The target is a bacterial DUF4442 domain-containing protein.

Target sequence: MLLKETALVRLLSLKIPVLLFLGPRVLELDEQGCAVKIPLRWRSRNHLGSMYFGALCAGADIAGGLVAARLIYSKHKRVNLIFADLKADFLKRADGDVVFRSRDGARVAEAVREADRTGERVTVPVEVVATVPDKHGDEPVARFTLGLSLKRRGAVKVEERARVAAG

Starting nanobody, numbered sequentially along the chain: EVQLVESGGRLVRTGGSLRLSCAASGLTFGVTEMSWFRQAPGKEREVVADIDVDTNDTWHADFVKGRFTISRDNAKNTVYLQMNSLKPEDTAVYYCARVETLFREDEYHWGQGTQVTVSS

Predicted complex (target, then binder):
């Protein structure tokens, strides 16, 4: 567990209590991507004892945004992050602690820099793979594609509101 | 409908201070940013300062850095611009802006502006 990075994720999740409630732990975070763990606990279980699909989506949210969030927090504080969409394939039962891994770090970092430089909204796909290492090794239990959407503050698209010639 | 009302603009002498206020009405869901812009005669509207609604992280343009400070009162849905060491170059109409981010687009909401005039 990376303590400083886990603290960062939990701090950023103060505004989104459901993410904090799930107890995310950062395992890896570098320029290539990240790995985030959500433990299988009563807080994350469904009625069948596996991880609730909403908790799986939350884990993908965290892992899909973490590289961008770190860059925003450190160097690109004027860039805002939101997800435009989420697509999920649930492949196997998530019957243990789940690790959510993204390897799109370079593409994400470039998108953050582009959004900051241009002030235009930049949306890029981010893939997240969920595994249960203790039960299923490297085999995916779910796959996610999230639309990571980034825009710098202070960049204004001035709408043409002038009535140059009425209608 | 979101309405933004700026107040506090007036005539001040060079070196003086002034505090602008911007009160926003309506719901705050989806709002990502509040900011101050200014427009001097014959010039394009330019960003002066902005604040992230979630983190309260602030940014100030270089031409006002150290002199102007943006701040926000979350309880009253109000943003302020404290303006110190005013110069004649700061003369402009000051606009408050609020950005509501939808999933794939942004909506910009502008106030009517408040005139700041800095005399020699």
């Amino acid at each position: 567990m990376l303590l400083k990075e886990t603290a960062l994720v939990r701090l950023l999740s103060l505004k989104i209590p459901v993410l904090l409630f799930l107890g995310p732990r950062v395992l890896e975070l570098d320029e290539q991507g990240c790995a985030v763990k959500i433990p299988l606990r009563w807080r994350s279980r469904n009625h069948l004892g596996s991880m609730y699909f909403g908790a799986l989506c939350a884990g993908a949210d965290i892992a899909g945004g973490l590289v961008a969030a770190r860059l925003i927090y450190s160097k690109h504080k004027r860039v805002n992050l939101i997800f435009a969409d989420l697509k999920a394939d649930f492949l196997k039962r998530a019957d243990g602690d789940v690790v959510f891994r993204s390897r799109d770090g370079a593409r994400v970092a470039e998108a953050v820099r582009e959004a900051d430089r241009t002030g235009e909204r930049v949306t890029v796909p981010v893939e997240v793979v969920a595994t249960v290492p203790d039960k299923h090794g490297d085999e995916p239990v779910a796959r996610f594609t999230l639309g990571l959407s980034l825009k710098r503050r202070g960049a204004v698209k001035v709408e043409e509101r002038a009535r140059v010639a009425a209608g | 409908e979101v309405q933004l009302v700026e107040s506090g603009g007036r005539l001040v002498r060079t070196g003086g201070s002034l505090r602008l206020s911007c009160a926003a009405s309506g719901l705050t869901f989806g709002v990502t940013e509040m900011s101050w812009f200014r427009q001097a005669p014959g010039k394009e509207r330019e960003v002066v300062a902005d604040i992230d609604v979630d983190t309260n992280d602030t940014w100030h343009a270089d031409f006002v850095k150290g002199r102007f400070t943006i701040s926000r009162d979350n309880a009253k849905n109000t943003v302020y611009l404290q303006m110190n060491s005013l110069k004649p170059e700061d003369t402009a109409v000051y606009y408050c802006a609020r950005v509501e981010t939808l999933f794939r687009e942004d909506e910009y909401h502008w106030g009517q502006g408040t005139q700041v005039t800095v005399s020699s």

Every verdict on binding comes from a predicted interface score, and the structures too are computed, not measured.

What does T32->S/D106->R do to the starting nanobody?

The mutant ranks far lower. Originally, D106 in CDR3 forms a salt bridge with target R121 and rests against target K151, while T32 in CDR1 only grazes target N80. The mutant cannot be placed reliably, plausibly because the new arginine faces two positive side chains. The start remains the working design.

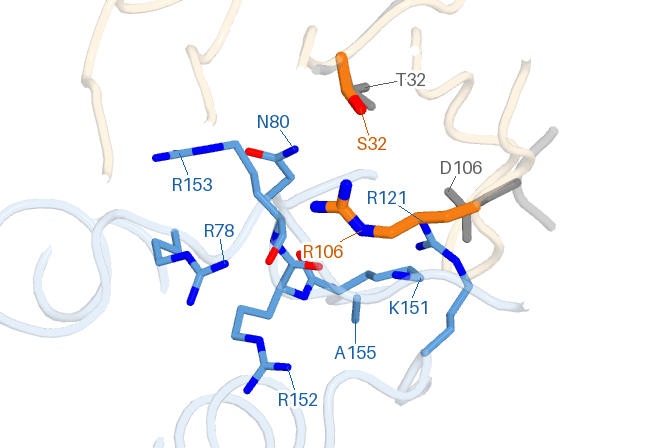
D106->R/T32->S overlaid on the starting pose near target N80, R121 and K151, with old side chains gray, new ones orange and target residues blue. Here and below, any dashes link polar atoms that lie close in one sampled model; the description keeps to bonds found in a majority of the models.

How does D50->E/D52->Q fare in CDR2?

It is predicted to bind much more weakly. Both binder aspartates pair with target R153, and D50 also pairs with target R78. No dependable complex emerges after the edits. Lengthening both side chains and removing one charge may spoil a close fit around these arginines.

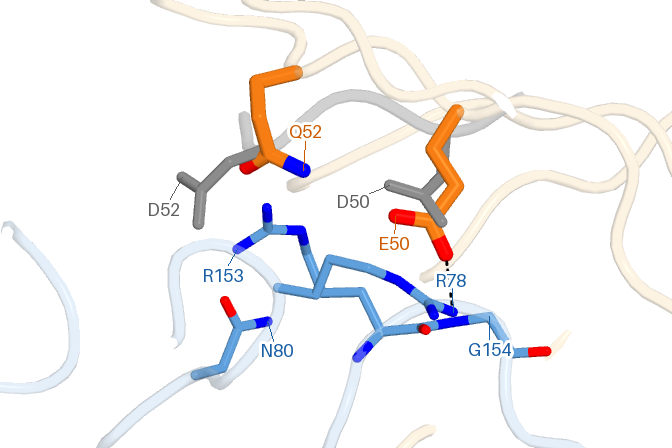
D50->E/D52->Q beside target R78, N80 and R153.

What comes of T32->I/F103->G?

This mutant is far superior by the score. Binder I32 packs against target N80, which threonine hardly reached. In CDR3, F103 only brushed target I82, A84 and S149, whereas G103 makes a backbone hydrogen bond to S149. Nearby, binder T101 moves from target I82 to R121, and binder R104 stops leaning on target A84. Removing the ring may let the loop's backbone approach the target strand, though either edit could account for the gain. Both enter the working design.

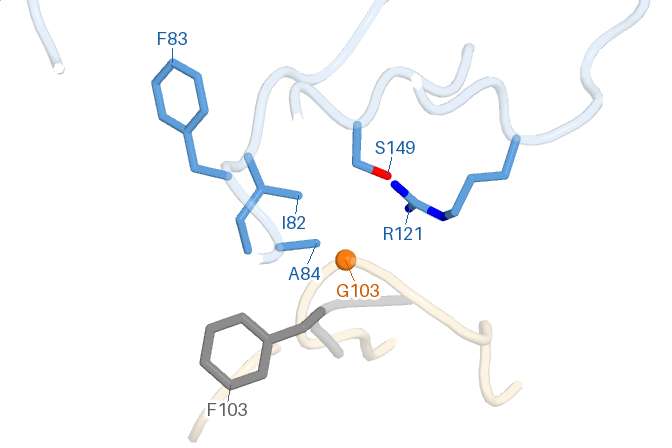
F103->G with target I82, A84, R121 and S149.

Where does L102->M/G103->E rank?

It falls far below the working design. Binder L102 had only glancing contact with target I82, F83 and A84, while G103 supplied the hydrogen bond to target S149. The mutant has no trustworthy pose. Glutamate may crowd the strand or restrict a backbone shape that glycine allows, although methionine could also contribute.

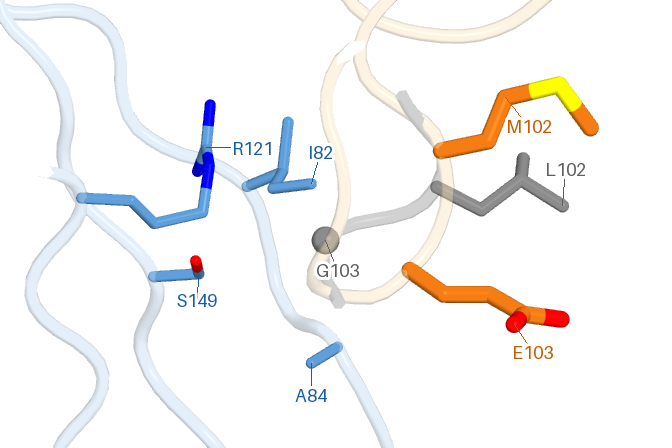
L102->M/G103->E near target I82, A84 and S149.

What happens with R104->Y/D106->P in CDR3?

The pair underperforms badly in silico. Binder R104 and D106 formed salt bridges with target D85 and R121, respectively. The mutant's placement is uncertain, but neither replacement carries the charge those pairings need, and proline may also distort the loop.

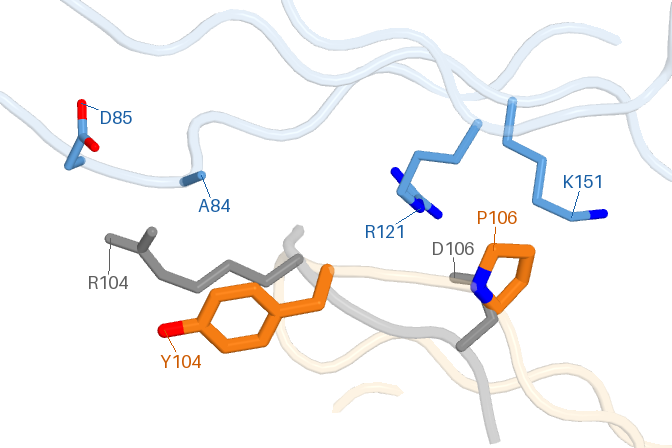
R104->Y/D106->P overlaid on the earlier pose, with target D85, R121 and K151.

How does D50->S/D54->N compare?

By the score, it is greatly inferior. Binder D50 bridged target R78 and R153, and D54 had a backbone hydrogen bond with target K15. No clear binding arrangement is found for the mutant. Taking two negative charges from CDR2 probably leaves it less suited to this basic patch.

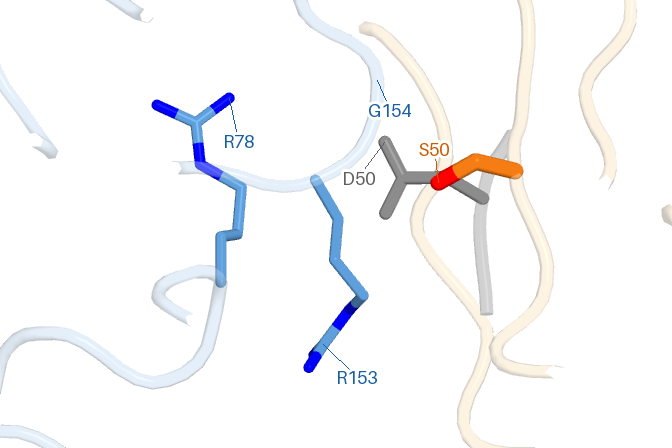
D50->S next to target R78 and R153.

And what of D50->E/Y108->A?

Predicted binding is much weaker, with no reliable pose to inspect. Glutamate keeps the charge that binder D50 offered target R78 and R153, but its extra length may misplace it. Binder Y108 lay only lightly against target K151, A155 and K157, yet losing its ring could still matter to the shape of CDR3.

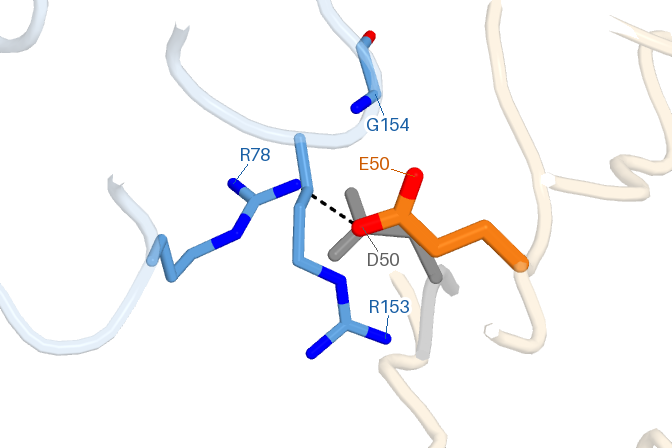
D50->E with target R78, R153 and G154.

What is the effect of D52->E/T101->Y?

The mutant ranks far lower. Binder D52 held target R153 in a salt bridge, and the small T101 sat against target R121. Both replacements need more room, so crowding is a possible cause, but the modelled complex is too uncertain to confirm it.

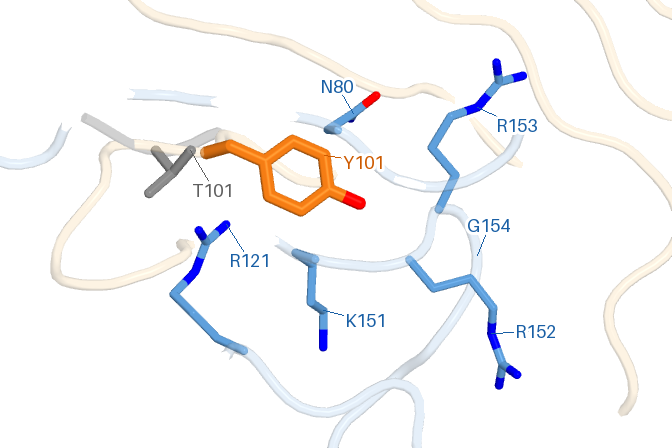
T101->Y among target N80, R121 and K151.

How does the nanobody respond to E33->Q/W59->D?

It underperforms the working design by a wide margin in silico. Binder E33 lay along target R153 and hydrogen-bonded to the backbone of target G154, while W59 lay against target R78. The mutant finds no convincing position. Glutamine gives up a charge beside one arginine, and aspartate removes a broad aromatic surface from the other; either loss could be responsible.

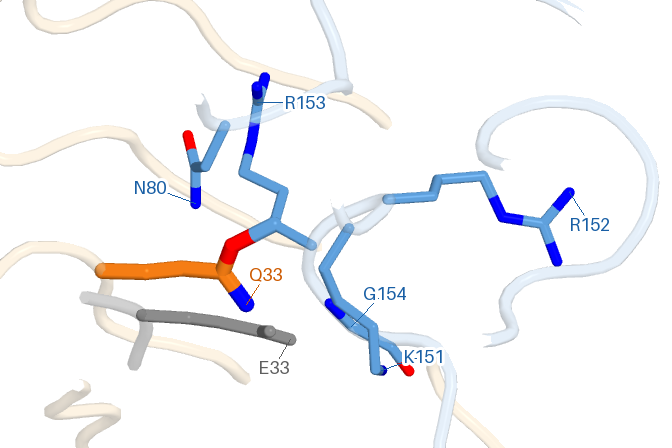
E33->Q beside target R153 and G154.

What does T101->Q/R104->Y change?

The result is far inferior by the score. Binder T101 had packed against target R121, and R104 had paired with target D85; the new contacts cannot be assigned with confidence. Both mutants containing Y104 fare poorly, which suggests that the salt bridge matters, although neither tests it alone.

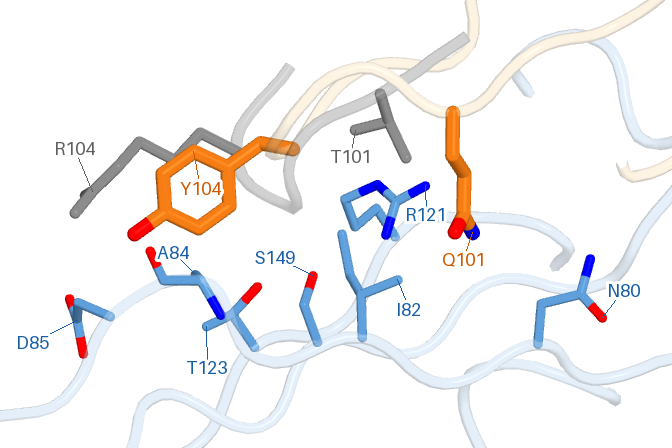
T101->Q/R104->Y near target A84, D85 and R121.

Where does N56->Y/W59->Y stand?

It ranks about level with the working design. Binder position 56 makes no lasting target contact as either residue, and Y59 rests on target R78 as tryptophan did. Either aromatic ring seems able to give the arginine a flat surface. The edits are not carried forward.

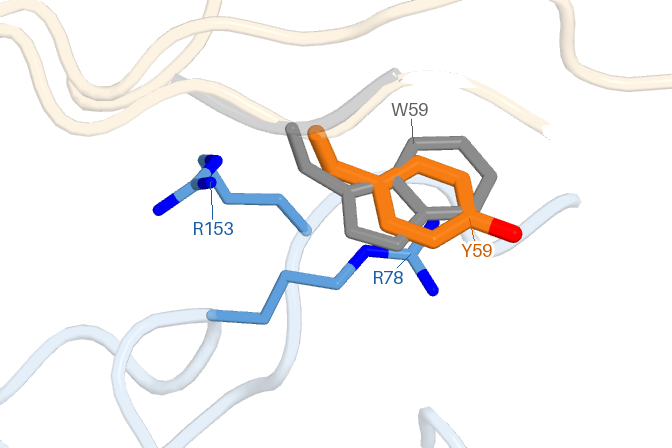
W59->Y with target R78 and R153.

What follows from E33->A/V99->I?

This mutant is expected to bind far more weakly. Alanine lacks the reach and polar group that binder E33 presented to target R153 and G154. Binder V99 had no consistent target contact, though a larger residue there might disturb CDR3. Without a credible pose, the loss of glutamate is only the likelier explanation.

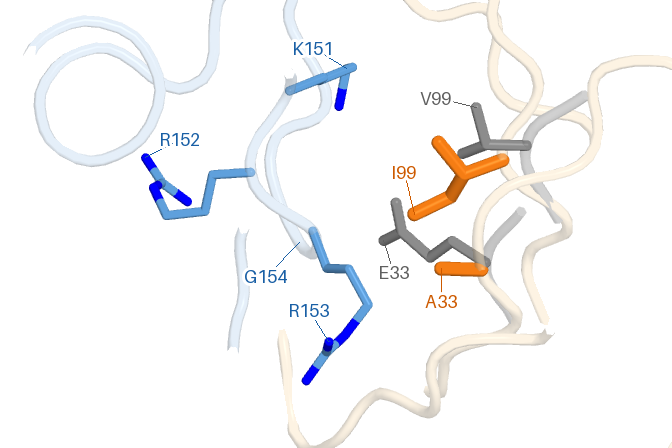
E33->A/V99->I overlaid on the earlier pose, near target R153 and G154.

How does I32->H/I51->Q perform?

It ranks much lower. Binder H32 only skims target N80, where isoleucine packed, and position 51 stays at the fringe of target R153. Binder T101 trades packing for a hydrogen bond with target R121, and R104 regains target A84. These modest shifts do not fully explain the drop; polar glutamine at the usually inward-facing position 51 may unsettle CDR2.

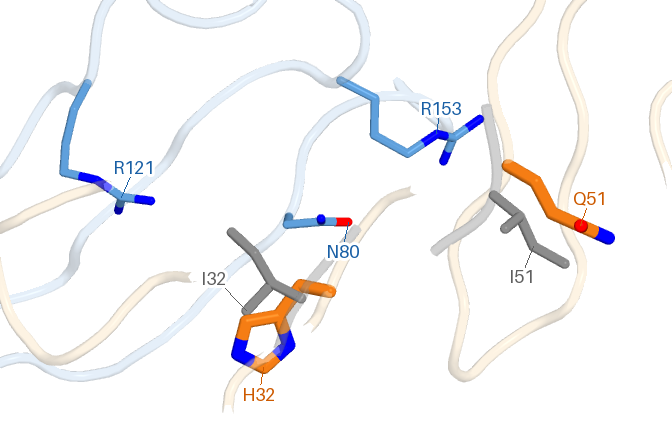
I32->H/I51->Q with target N80, R121 and R153.

What about I32->T/D52->E?

In silico, it underperforms heavily. Binder T32 again scarcely reaches target N80, and E52 stays against target R153 but loses the salt bridge, suggesting that charge alone is not enough there. CDR3 also loses the packing of T101 on target R121 and the hydrogen bond from G103 to target S149, so the effect appears to spread between loops.

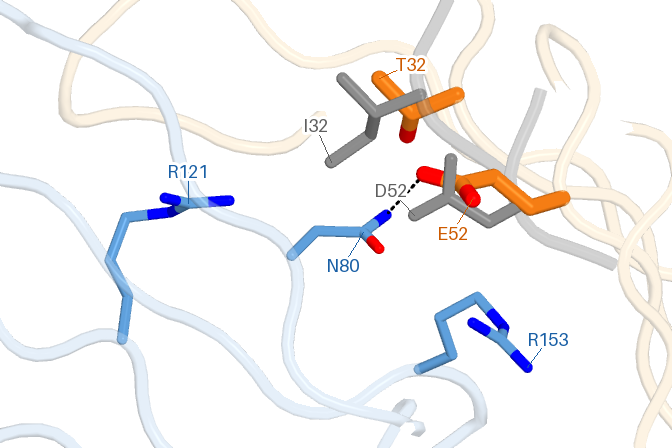
I32->T/D52->E beside target N80, R121 and R153.

How does E33->L/D106->P turn out?

It is predicted to bind much more weakly, and the nanobody sits differently on the target. Binder position 33 leaves target R153 and G154 for K77 and R78, while position 106 leaves target R121 and K151 for N80. The two acidic side chains may have helped fix the earlier orientation on this positively charged surface.

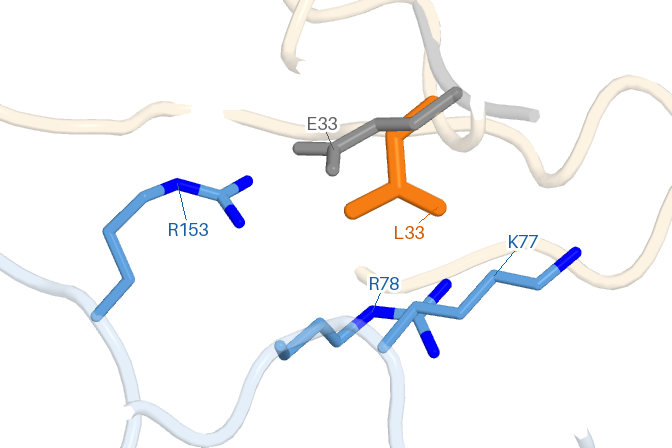
An overlay of E33->L with target K77, R78 and R153.

What does T28->S/D57->Q do?

This mutant is predicted to bind more tightly. Binder D57 had a salt bridge with target R153; Q57 instead makes a backbone hydrogen bond with it and packs against target K77. Binder position 28 has no stable target contact before or after. The longer, neutral glutamine is therefore the likelier source of the gain, though it is not tested alone. Both edits join the working design.

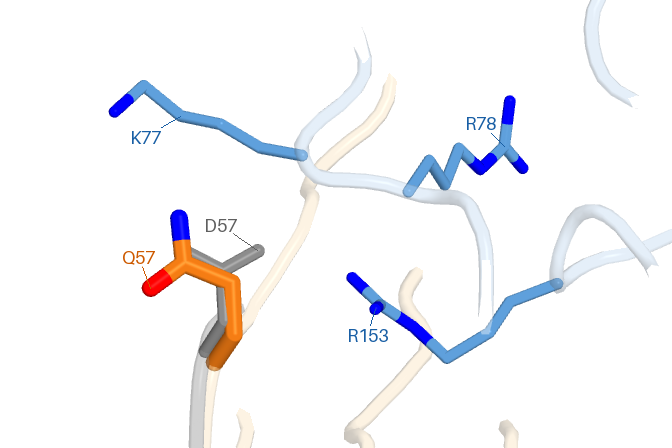
D57->Q with target K77, R78 and R153.

Which design comes out on top?

The best carries T28->S/T32->I/D57->Q/F103->G. It ranks far higher than the start, and its interface is predicted with moderate confidence.

Final sequence: EVQLVESGGRLVRTGGSLRLSCAASGLSFGVIEMSWFRQAPGKEREVVADIDVDTNQTWHADFVKGRFTISRDNAKNTVYLQMNSLKPEDTAVYYCARVETLGREDEYHWGQGTQVTVSS

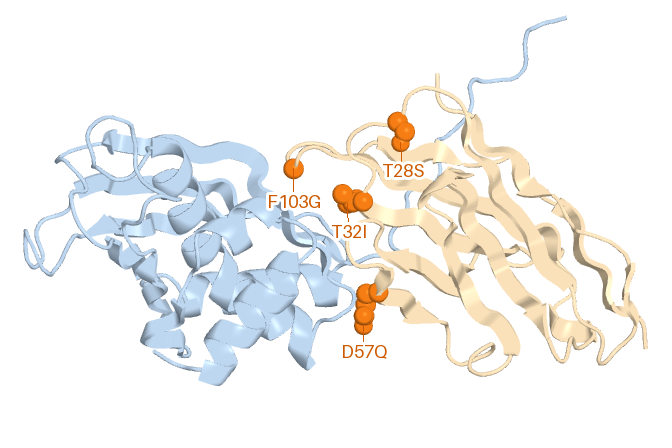
The whole final complex, with the target pale blue, the binder pale orange and side chains that differ from the start as orange spheres.

What does this target want from a binder?

The predictions favor acidic side chains around target R153: glutamate at binder position 33 and short aspartates at 50 and 52. In the final model, D50 bridges target R78 and R153, while D52 packs against R153 and hydrogen-bonds to target N80. Around this cluster, they favor isoleucine at binder position 32, neutral glutamine at 57, and tryptophan or tyrosine at 59.

In CDR3, the favored pattern is a small T101 against target R121, G103 with its backbone bonded to target S149, and complementary charges, R104 for target D85 and D106 for target R121. Binder F37, A97, V99, Y108 and W110 provide a largely hydrophobic surface for target V156.

Because the edits come in pairs, cautions about single positions are inferences. The predictions argue against lengthening or neutralizing binder D50 and D52, removing the charges at 33, 104 or 106, enlarging 101 or 103, and giving up the rings at 59 or 108.